Interviewer: What is the target?

Designer: A YokE-like PH domain-containing protein from Alkalicoccobacillus, possibly just one domain of it. The binder is a nanobody.

Interviewer: Here is the target: MNTFKEQVAPLGKTYLLVYSKHLETLQSLLDSDENILTIGAQSIKRNRIFAITESRLIIVTFDGKGKEHQIFEQDKIQNIRVKPKMLYYDVSFNYNEEKYNYFPEEGIKLFSPITGSEVHN

And the starting nanobody, numbered sequentially rather than by an antibody scheme: QVQLVETGGGLVQAGGSLRLSCATSGFTFDDYYDGWYRQAPGKERELVASISNDGITNYADSVKGRFTISRDNAKNTISLEMNSLKPDDTAVYYCNIITFGGRPGDNWGQGTQVTVSS

This is the structural model for those sequences.
């Protein structure tokens, strides 16, 4: 059983500091027995932290444009596509008939719990 | 072409205060951060404070509540107000940008020495 600190450590020392307020919010959103499988960051357009657990995708946004979070049940995510770009990944999916789009710095490993490590164009 | 010049260090007694300043190019992408790092003898350089383009600040646990990072975009400077200084804060302090992937900019200034005596 890994602690929250151990589970978010893959972000690296710099991003643990830079996103510390995002991580406080993320920690408050987790259930007591919920474990983070992958974690990632977006610094382009919006400042976000992505966490994928055994059952959910949790996205925490905190920047000058606002403070919000979004929670998606993994089994309801449809048509996920993870497309590499020069400096980020373009990730899209449907959830409850709405389309969502995000731009994490790394998307393949981050979204592998949902995609099974496949790249979709 | 970008020059990073840190100033404001010195010798101070424990419990004292210092204000560091860093002249920057004024360069910011919307997605980049600025930070203050420090390096004590025999230790790795560590990030102790960051400030985003839109003013969101974050701090290492070791300095929370004692240090305040700020930016003055008109003067192209970032500052570090250091209060309640401890001997463990003794280090050379550097400013830099924080780029994609959490990496510092390629070039470091000479830094400014902060020495806190007991």

Where is the site?

Designer: It spans a helical stretch including T14, Y15, L17, V18 and K21, the S43 to N47 and F62 to G64 segments, and E105. Every structure here is predicted and every binding outcome inferred from those models, with nothing measured.

Interviewer: Substitutions are all in the nanobody, and each mutant is compared with the incumbent, the best design so far. What's the predicted effect of Y33H with I56V?

Designer: Positive, and both are kept. In CDR1, Y33 lies against target V18 and hydrogen-bonds to N47; the smaller histidine keeps V18 but bonds to Y19. In CDR2, valine retains isoleucine's contacts with target F62 and D63. Binder N53 and D54 now bond to N47, perhaps using room the tyrosine leaves, though neither substitution can take sole credit.

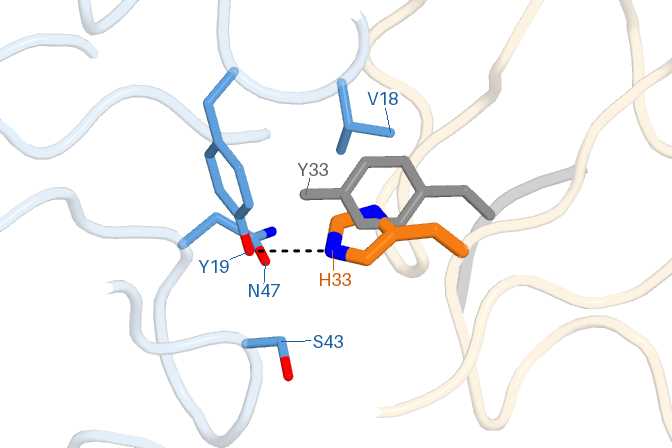
Y33H beside target V18, Y19, S43 and N47, with the old side chain gray, the new one orange and target residues blue. These views use one predicted model apiece and draw its polar contacts as dashes; only those that persist from model to model count as bonds in the text.

Interviewer: How is T57S expected to compare?

Designer: Likely comparable, so the incumbent stays. This CDR2 residue bonds to target K21 through its backbone, which serine does equally well. Contacts shift elsewhere, but threonine's methyl group seems dispensable.

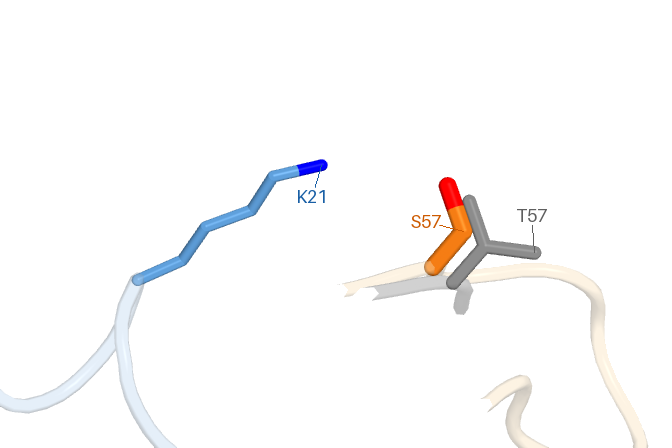
T57S beside target K21.

Interviewer: Does S52T damage predicted binding?

Designer: It doesn't; binding improves, and T52 is carried forward. Serine at this CDR2 position only grazes target N47, while threonine grazes V18 too. Binder S50 settles against V18, although N58 loses a bond to target S20. The added methyl may snug up the fit, but such light contacts explain little.

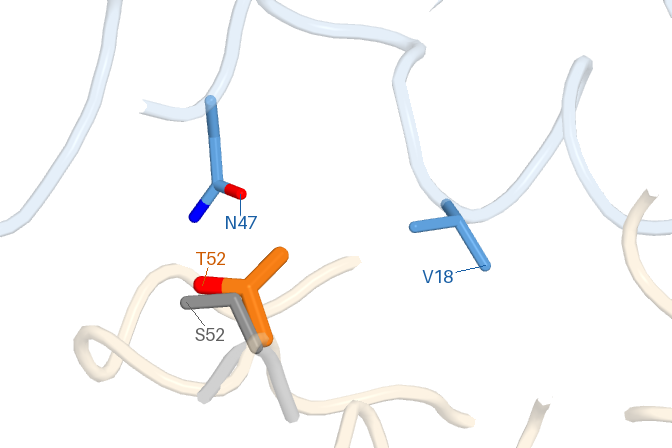
S52T beside target V18 and N47.

Interviewer: What do the models make of D54E with G102S?

Designer: The effect is strongly negative. D54 in CDR2, despite the like charge of nearby target D63, rests against D63 and G64 and bonds to G64's backbone. Glutamate only brushes G64 and K65. In CDR3, G102's backbone bond to target T14 disappears with serine. The pose shifts, and binder T99 and G101 let go of target Y15. Either substitution could be responsible.

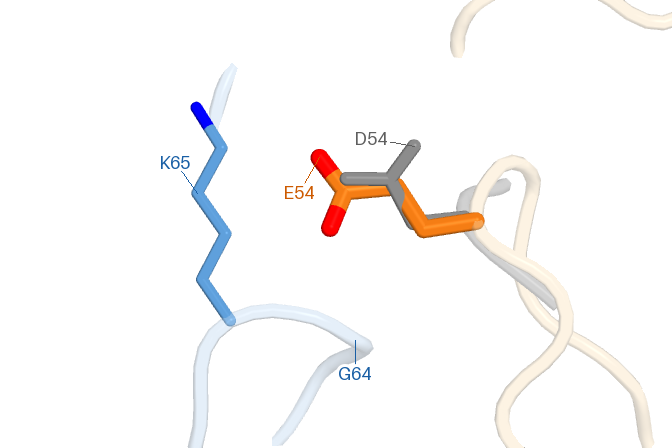
D54E beside target G64 and K65, with the old binder laid onto the new pose.

Interviewer: Give me the expected outcome of N58D with Y59N.

Designer: Likely much impaired. N58 in CDR2 nestles against target L17 and S20 and bonds to V18's backbone; aspartate has just a bond to S20. Position 59 skims L17 either way. I suspect the lost amide, since aspartate cannot donate a hydrogen bond to a backbone carbonyl, but this pair doesn't isolate it.

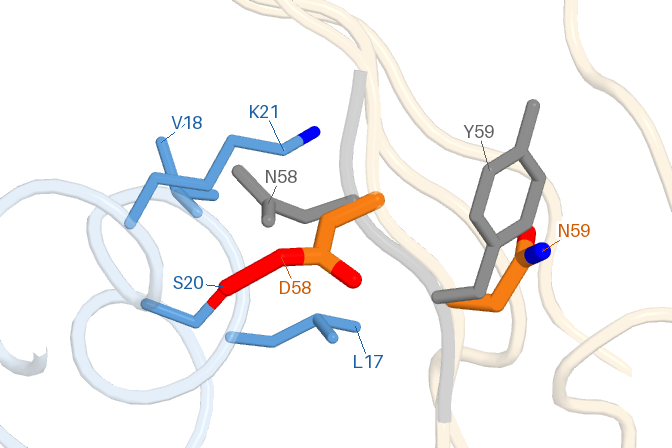
N58D and Y59N beside target L17, V18, S20 and K21.

Interviewer: Do S50P and N58L harm binding in the models?

Designer: They do; it suffers badly. Proline at CDR2 position 50 adds target L17 to serine's V18 contact. Leucine touches V18 and K21 but cannot make asparagine's hydrogen bond, and binder T57 loses its bond to K21. Greasy contact may be a poor trade for those bonds, or proline may strain the backbone.

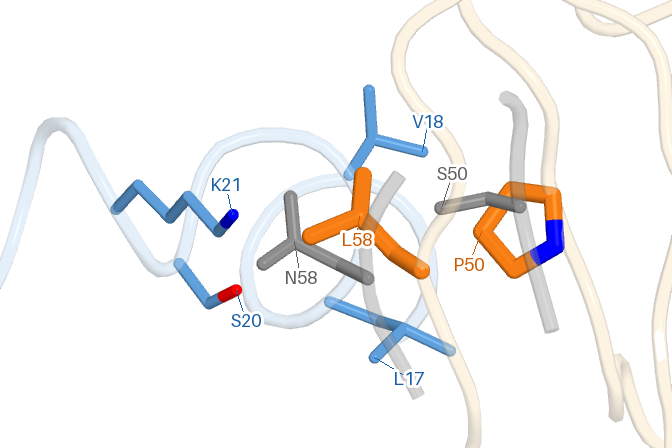
N58L and S50P beside target L17, V18, S20 and K21.

Interviewer: What's the predicted effect of N58H with F100L?

Designer: Strongly negative. The mutant has no reliable placement, so there are no new contacts to read. It replaces both the amide bonded to target V18 and the CDR3 ring lying against I44, L87 and E105. Either loss might matter.

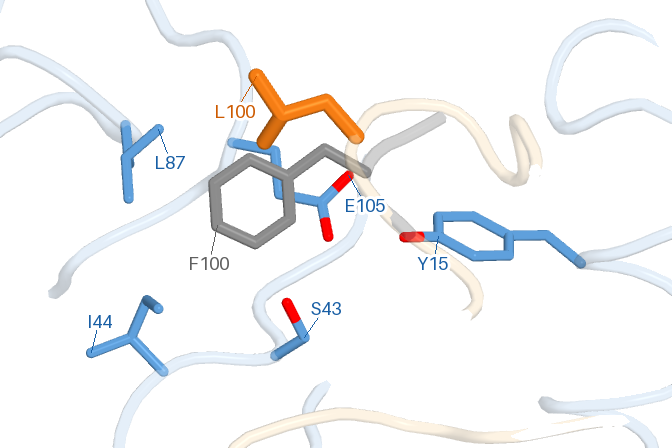
F100L beside target Y15, S43, I44, L87 and E105.

Interviewer: What is expected of G102S alone?

Designer: Likely much impaired, with no dependable binding mode. Glycine bonds to target T14 through its backbone, and may supply a turn or close approach that a side chain obstructs. This substitution could by itself account for the earlier result with D54E.

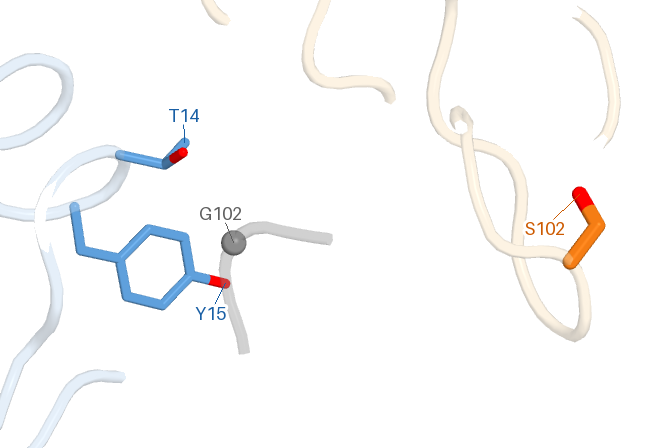
G102S beside target T14 and Y15, with the mutant laid onto the earlier design's pose.

Interviewer: Do I98Y and T99R, both in CDR3, damage predicted binding?

Designer: They do, severely. Tyrosine keeps isoleucine's contact with target T14 and adds Y15, while arginine exchanges threonine's backbone bond to Y15 for contact with E105. But the nanobody shifts: its V2 and F27 reach target L87, its framework L47 leaves T14 and L17, and its S50 leaves V18. The bulkier pair may lever it off the helix.

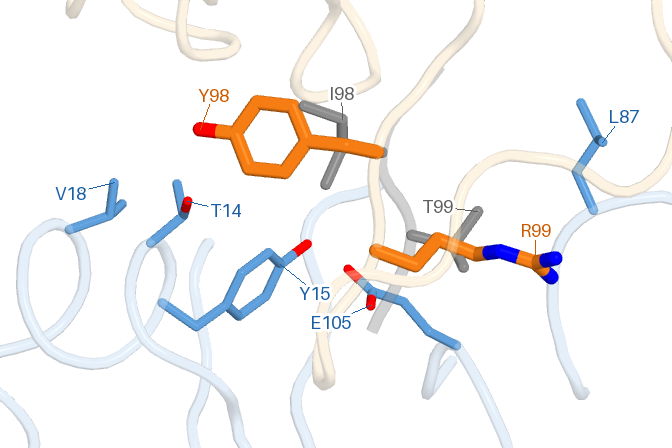
I98Y and T99R beside target T14, Y15, V18, L87 and E105, with the old binder laid onto the new pose.

Interviewer: And the modelled effect of Y59Q with G102N?

Designer: Strongly negative. Position 59 still only skims target L17. Asparagine keeps glycine's bond to T14 and adds bonds to the backbones of L11, T14 and Y15, yet binder T99 and G101 lose theirs to Y15. A side chain at 102 may displace its neighbors, although Y59Q could contribute. More contacts at one residue needn't mean a better interface.

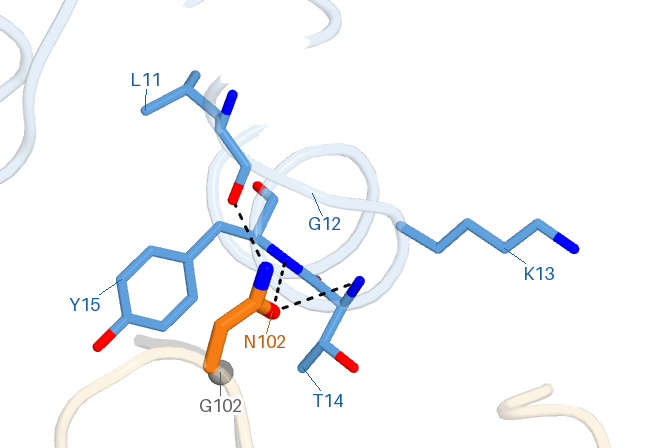
G102N beside target L11, G12, K13, T14 and Y15.

Interviewer: How should S50K with N53S compare?

Designer: Likely far weaker, and the model cannot place it with confidence. Lysine puts a long, charged chain where serine meets hydrophobic target V18. Serine at 53 may be too short for asparagine's bonds to target N47 and the S43 backbone. The two effects can't be separated.

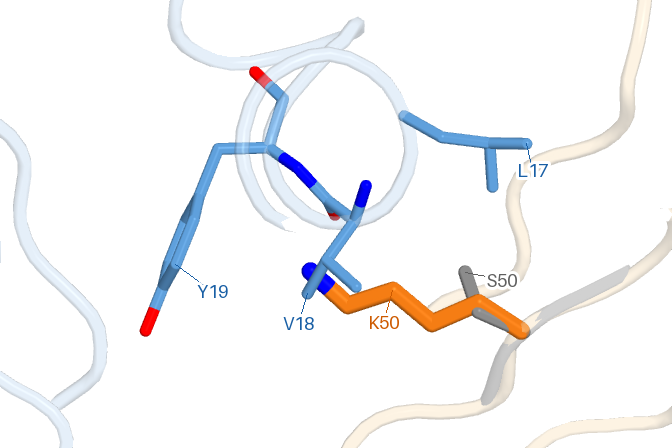
S50K beside target L17, V18 and Y19, with the mutant laid onto the earlier design's pose.

Interviewer: Do D54H and T99F hurt predicted binding?

Designer: They don't; binding improves, and both join the incumbent. Histidine removes the negative charge beside target D63, keeps the G64 backbone bond, bonds to the backbones of S43 and K45, and lies against K45, R46, N47 and D63. F99 only brushes target Y15, losing threonine's backbone bond, while binder H33 switches its bonding from Y19 to Y15 and S43. H54 looks the likelier contributor, but it isn't tested alone.

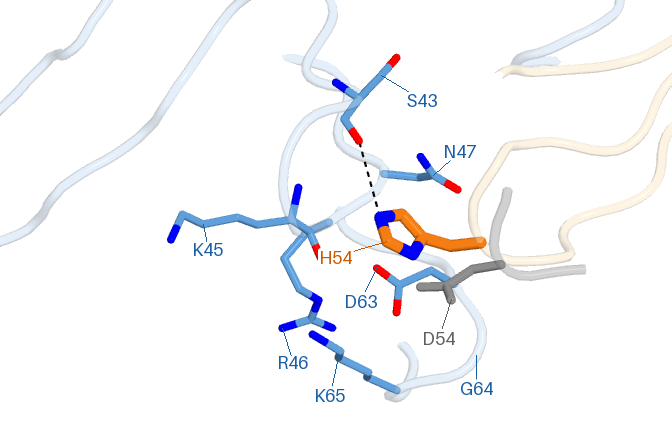
D54H beside target S43, K45, R46, N47, D63, G64 and K65.

Interviewer: What's the predicted effect of G102F?

Designer: Strongly negative, with no trustworthy pose. A large ring replaces the glycine bonded to target T14. Together with the serine and asparagine mutants, this suggests that the position needs glycine's smallness or flexibility.

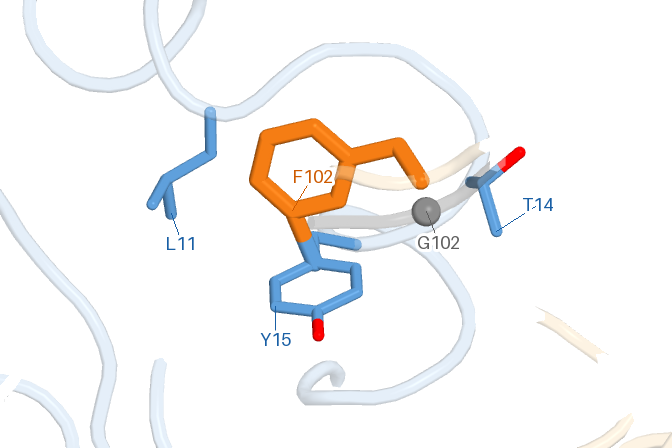
G102F beside target L11, T14 and Y15.

Interviewer: What outcome do you expect for V56N?

Designer: Likely much impaired; the model settles on no convincing arrangement. Valine, like isoleucine before it, rests against target F62 and D63. A polar amide is probably a poor partner for F62's hydrophobic ring.

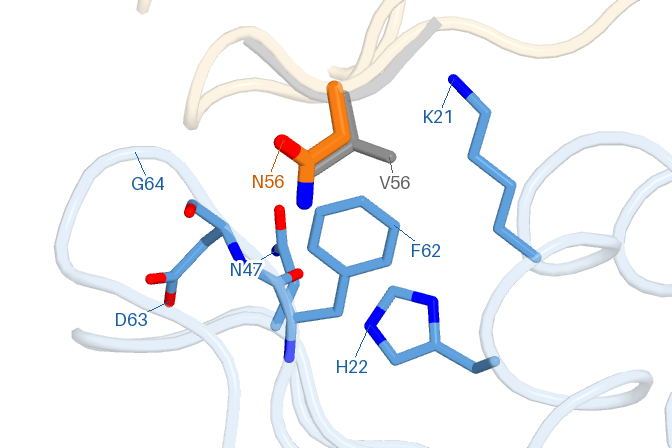
V56N beside target K21, H22, N47, F62, D63 and G64, with the mutant laid onto the earlier design's pose.

Interviewer: Does S50I damage binding in the models?

Designer: It does; binding suffers, though short of a collapse. Isoleucine touches target V18 just as serine does, but binder H33 loses its bond to Y15, T52 its packing with N47, and N58 trades a bond to K21 for one to L17. The extra bulk seems to disturb the neighbors.

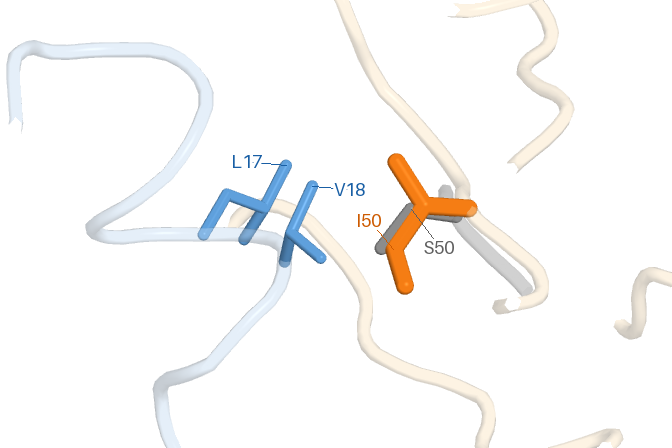
S50I beside target L17 and V18.

Interviewer: What's the computed effect of T52L?

Designer: Strongly negative. In the incumbent, threonine both touches and hydrogen-bonds to target N47. Leucine reaches V18, Y19 and N47 but has no hydroxyl, and binder H54 loses its bond to K45. Given the gain from serine to threonine, this spot seems to suit a small polar residue with only a little extra bulk.

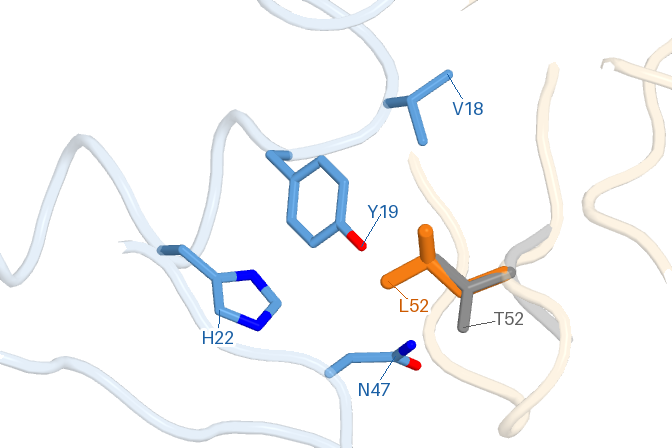
T52L beside target V18, Y19, H22 and N47.

Interviewer: How is Y59L expected to fare?

Designer: Likely comparable, so Y59 stays. Both residues make only glancing contact with target L17. The ring seems to contribute little, which points tentatively to the partner substitutions in the earlier mutants at 59.

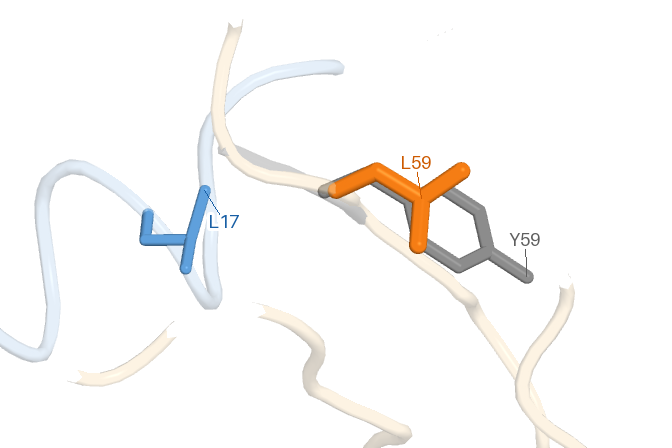
Y59L beside target L17.

Interviewer: Does N58D alone damage predicted binding?

Designer: It does, severely, leaving no credible pose. The incumbent's N58 lies against target L17, S20 and K21 and bonds to the backbones of V18 and K21. Aspartate has nearly the same shape, so the lost donor or added charge is the probable cause. The leucine and histidine mutants also fit a need for this amide.

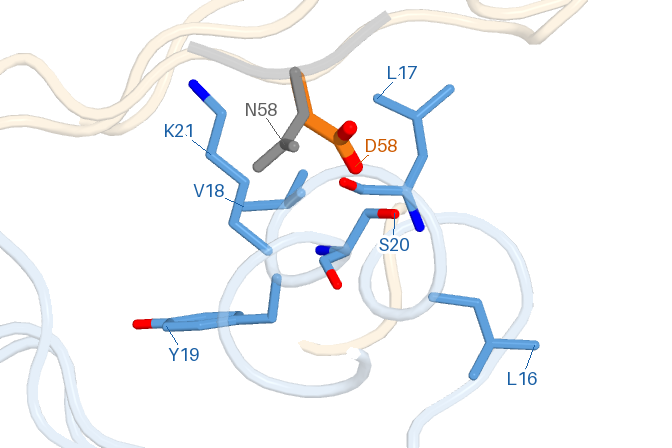
N58D beside target L16, L17, V18, Y19, S20 and K21, with the mutant laid onto the earlier design's pose.

Interviewer: Which design comes out best overall?

Designer: The one carrying Y33H, S52T, D54H, I56V and T99F. It is predicted to bind far better than the start, with a confidently modelled interface.

Its sequence is: QVQLVETGGGLVQAGGSLRLSCATSGFTFDDYHDGWYRQAPGKERELVASITNHGVTNYADSVKGRFTISRDNAKNTISLEMNSLKPDDTAVYYCNIIFFGGRPGDNWGQGTQVTVSS

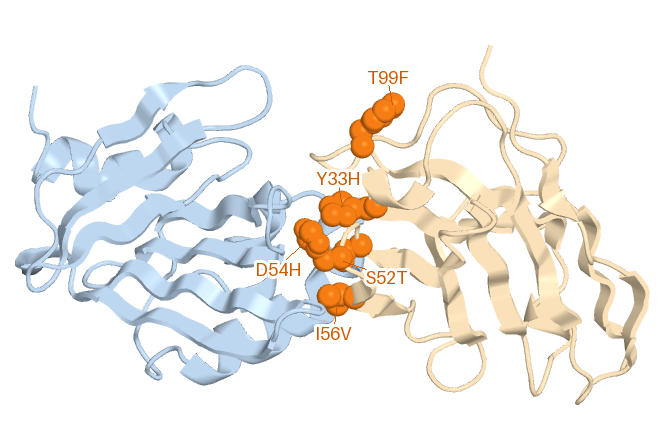
The final complex, with the target pale blue, the binder pale orange and side chains that differ from the start as orange spheres.

Interviewer: So what does this target want from a binder?

Designer: The predictions favor a closely fitted CDR2: small S50 against target V18, T52's hydroxyl at N47, a hydrophobic residue at 56 against F62, and N58's amide on the helix backbone. The favored design also has H33 bonding to target Y15 and S43, N53 to S43 and N47, and H54 bridging the K45 and G64 loops, though none of these three is tested singly. In CDR3, F100 covers target I44 and E105, while the backbones of G101 and G102 grip Y15 and T14.

Binder positions 57 and 59 tolerate serine and leucine, respectively. The predictions disfavor bulk at 50 or 52, a polar amide at 56, a charge at 58, and every side chain tried at 102.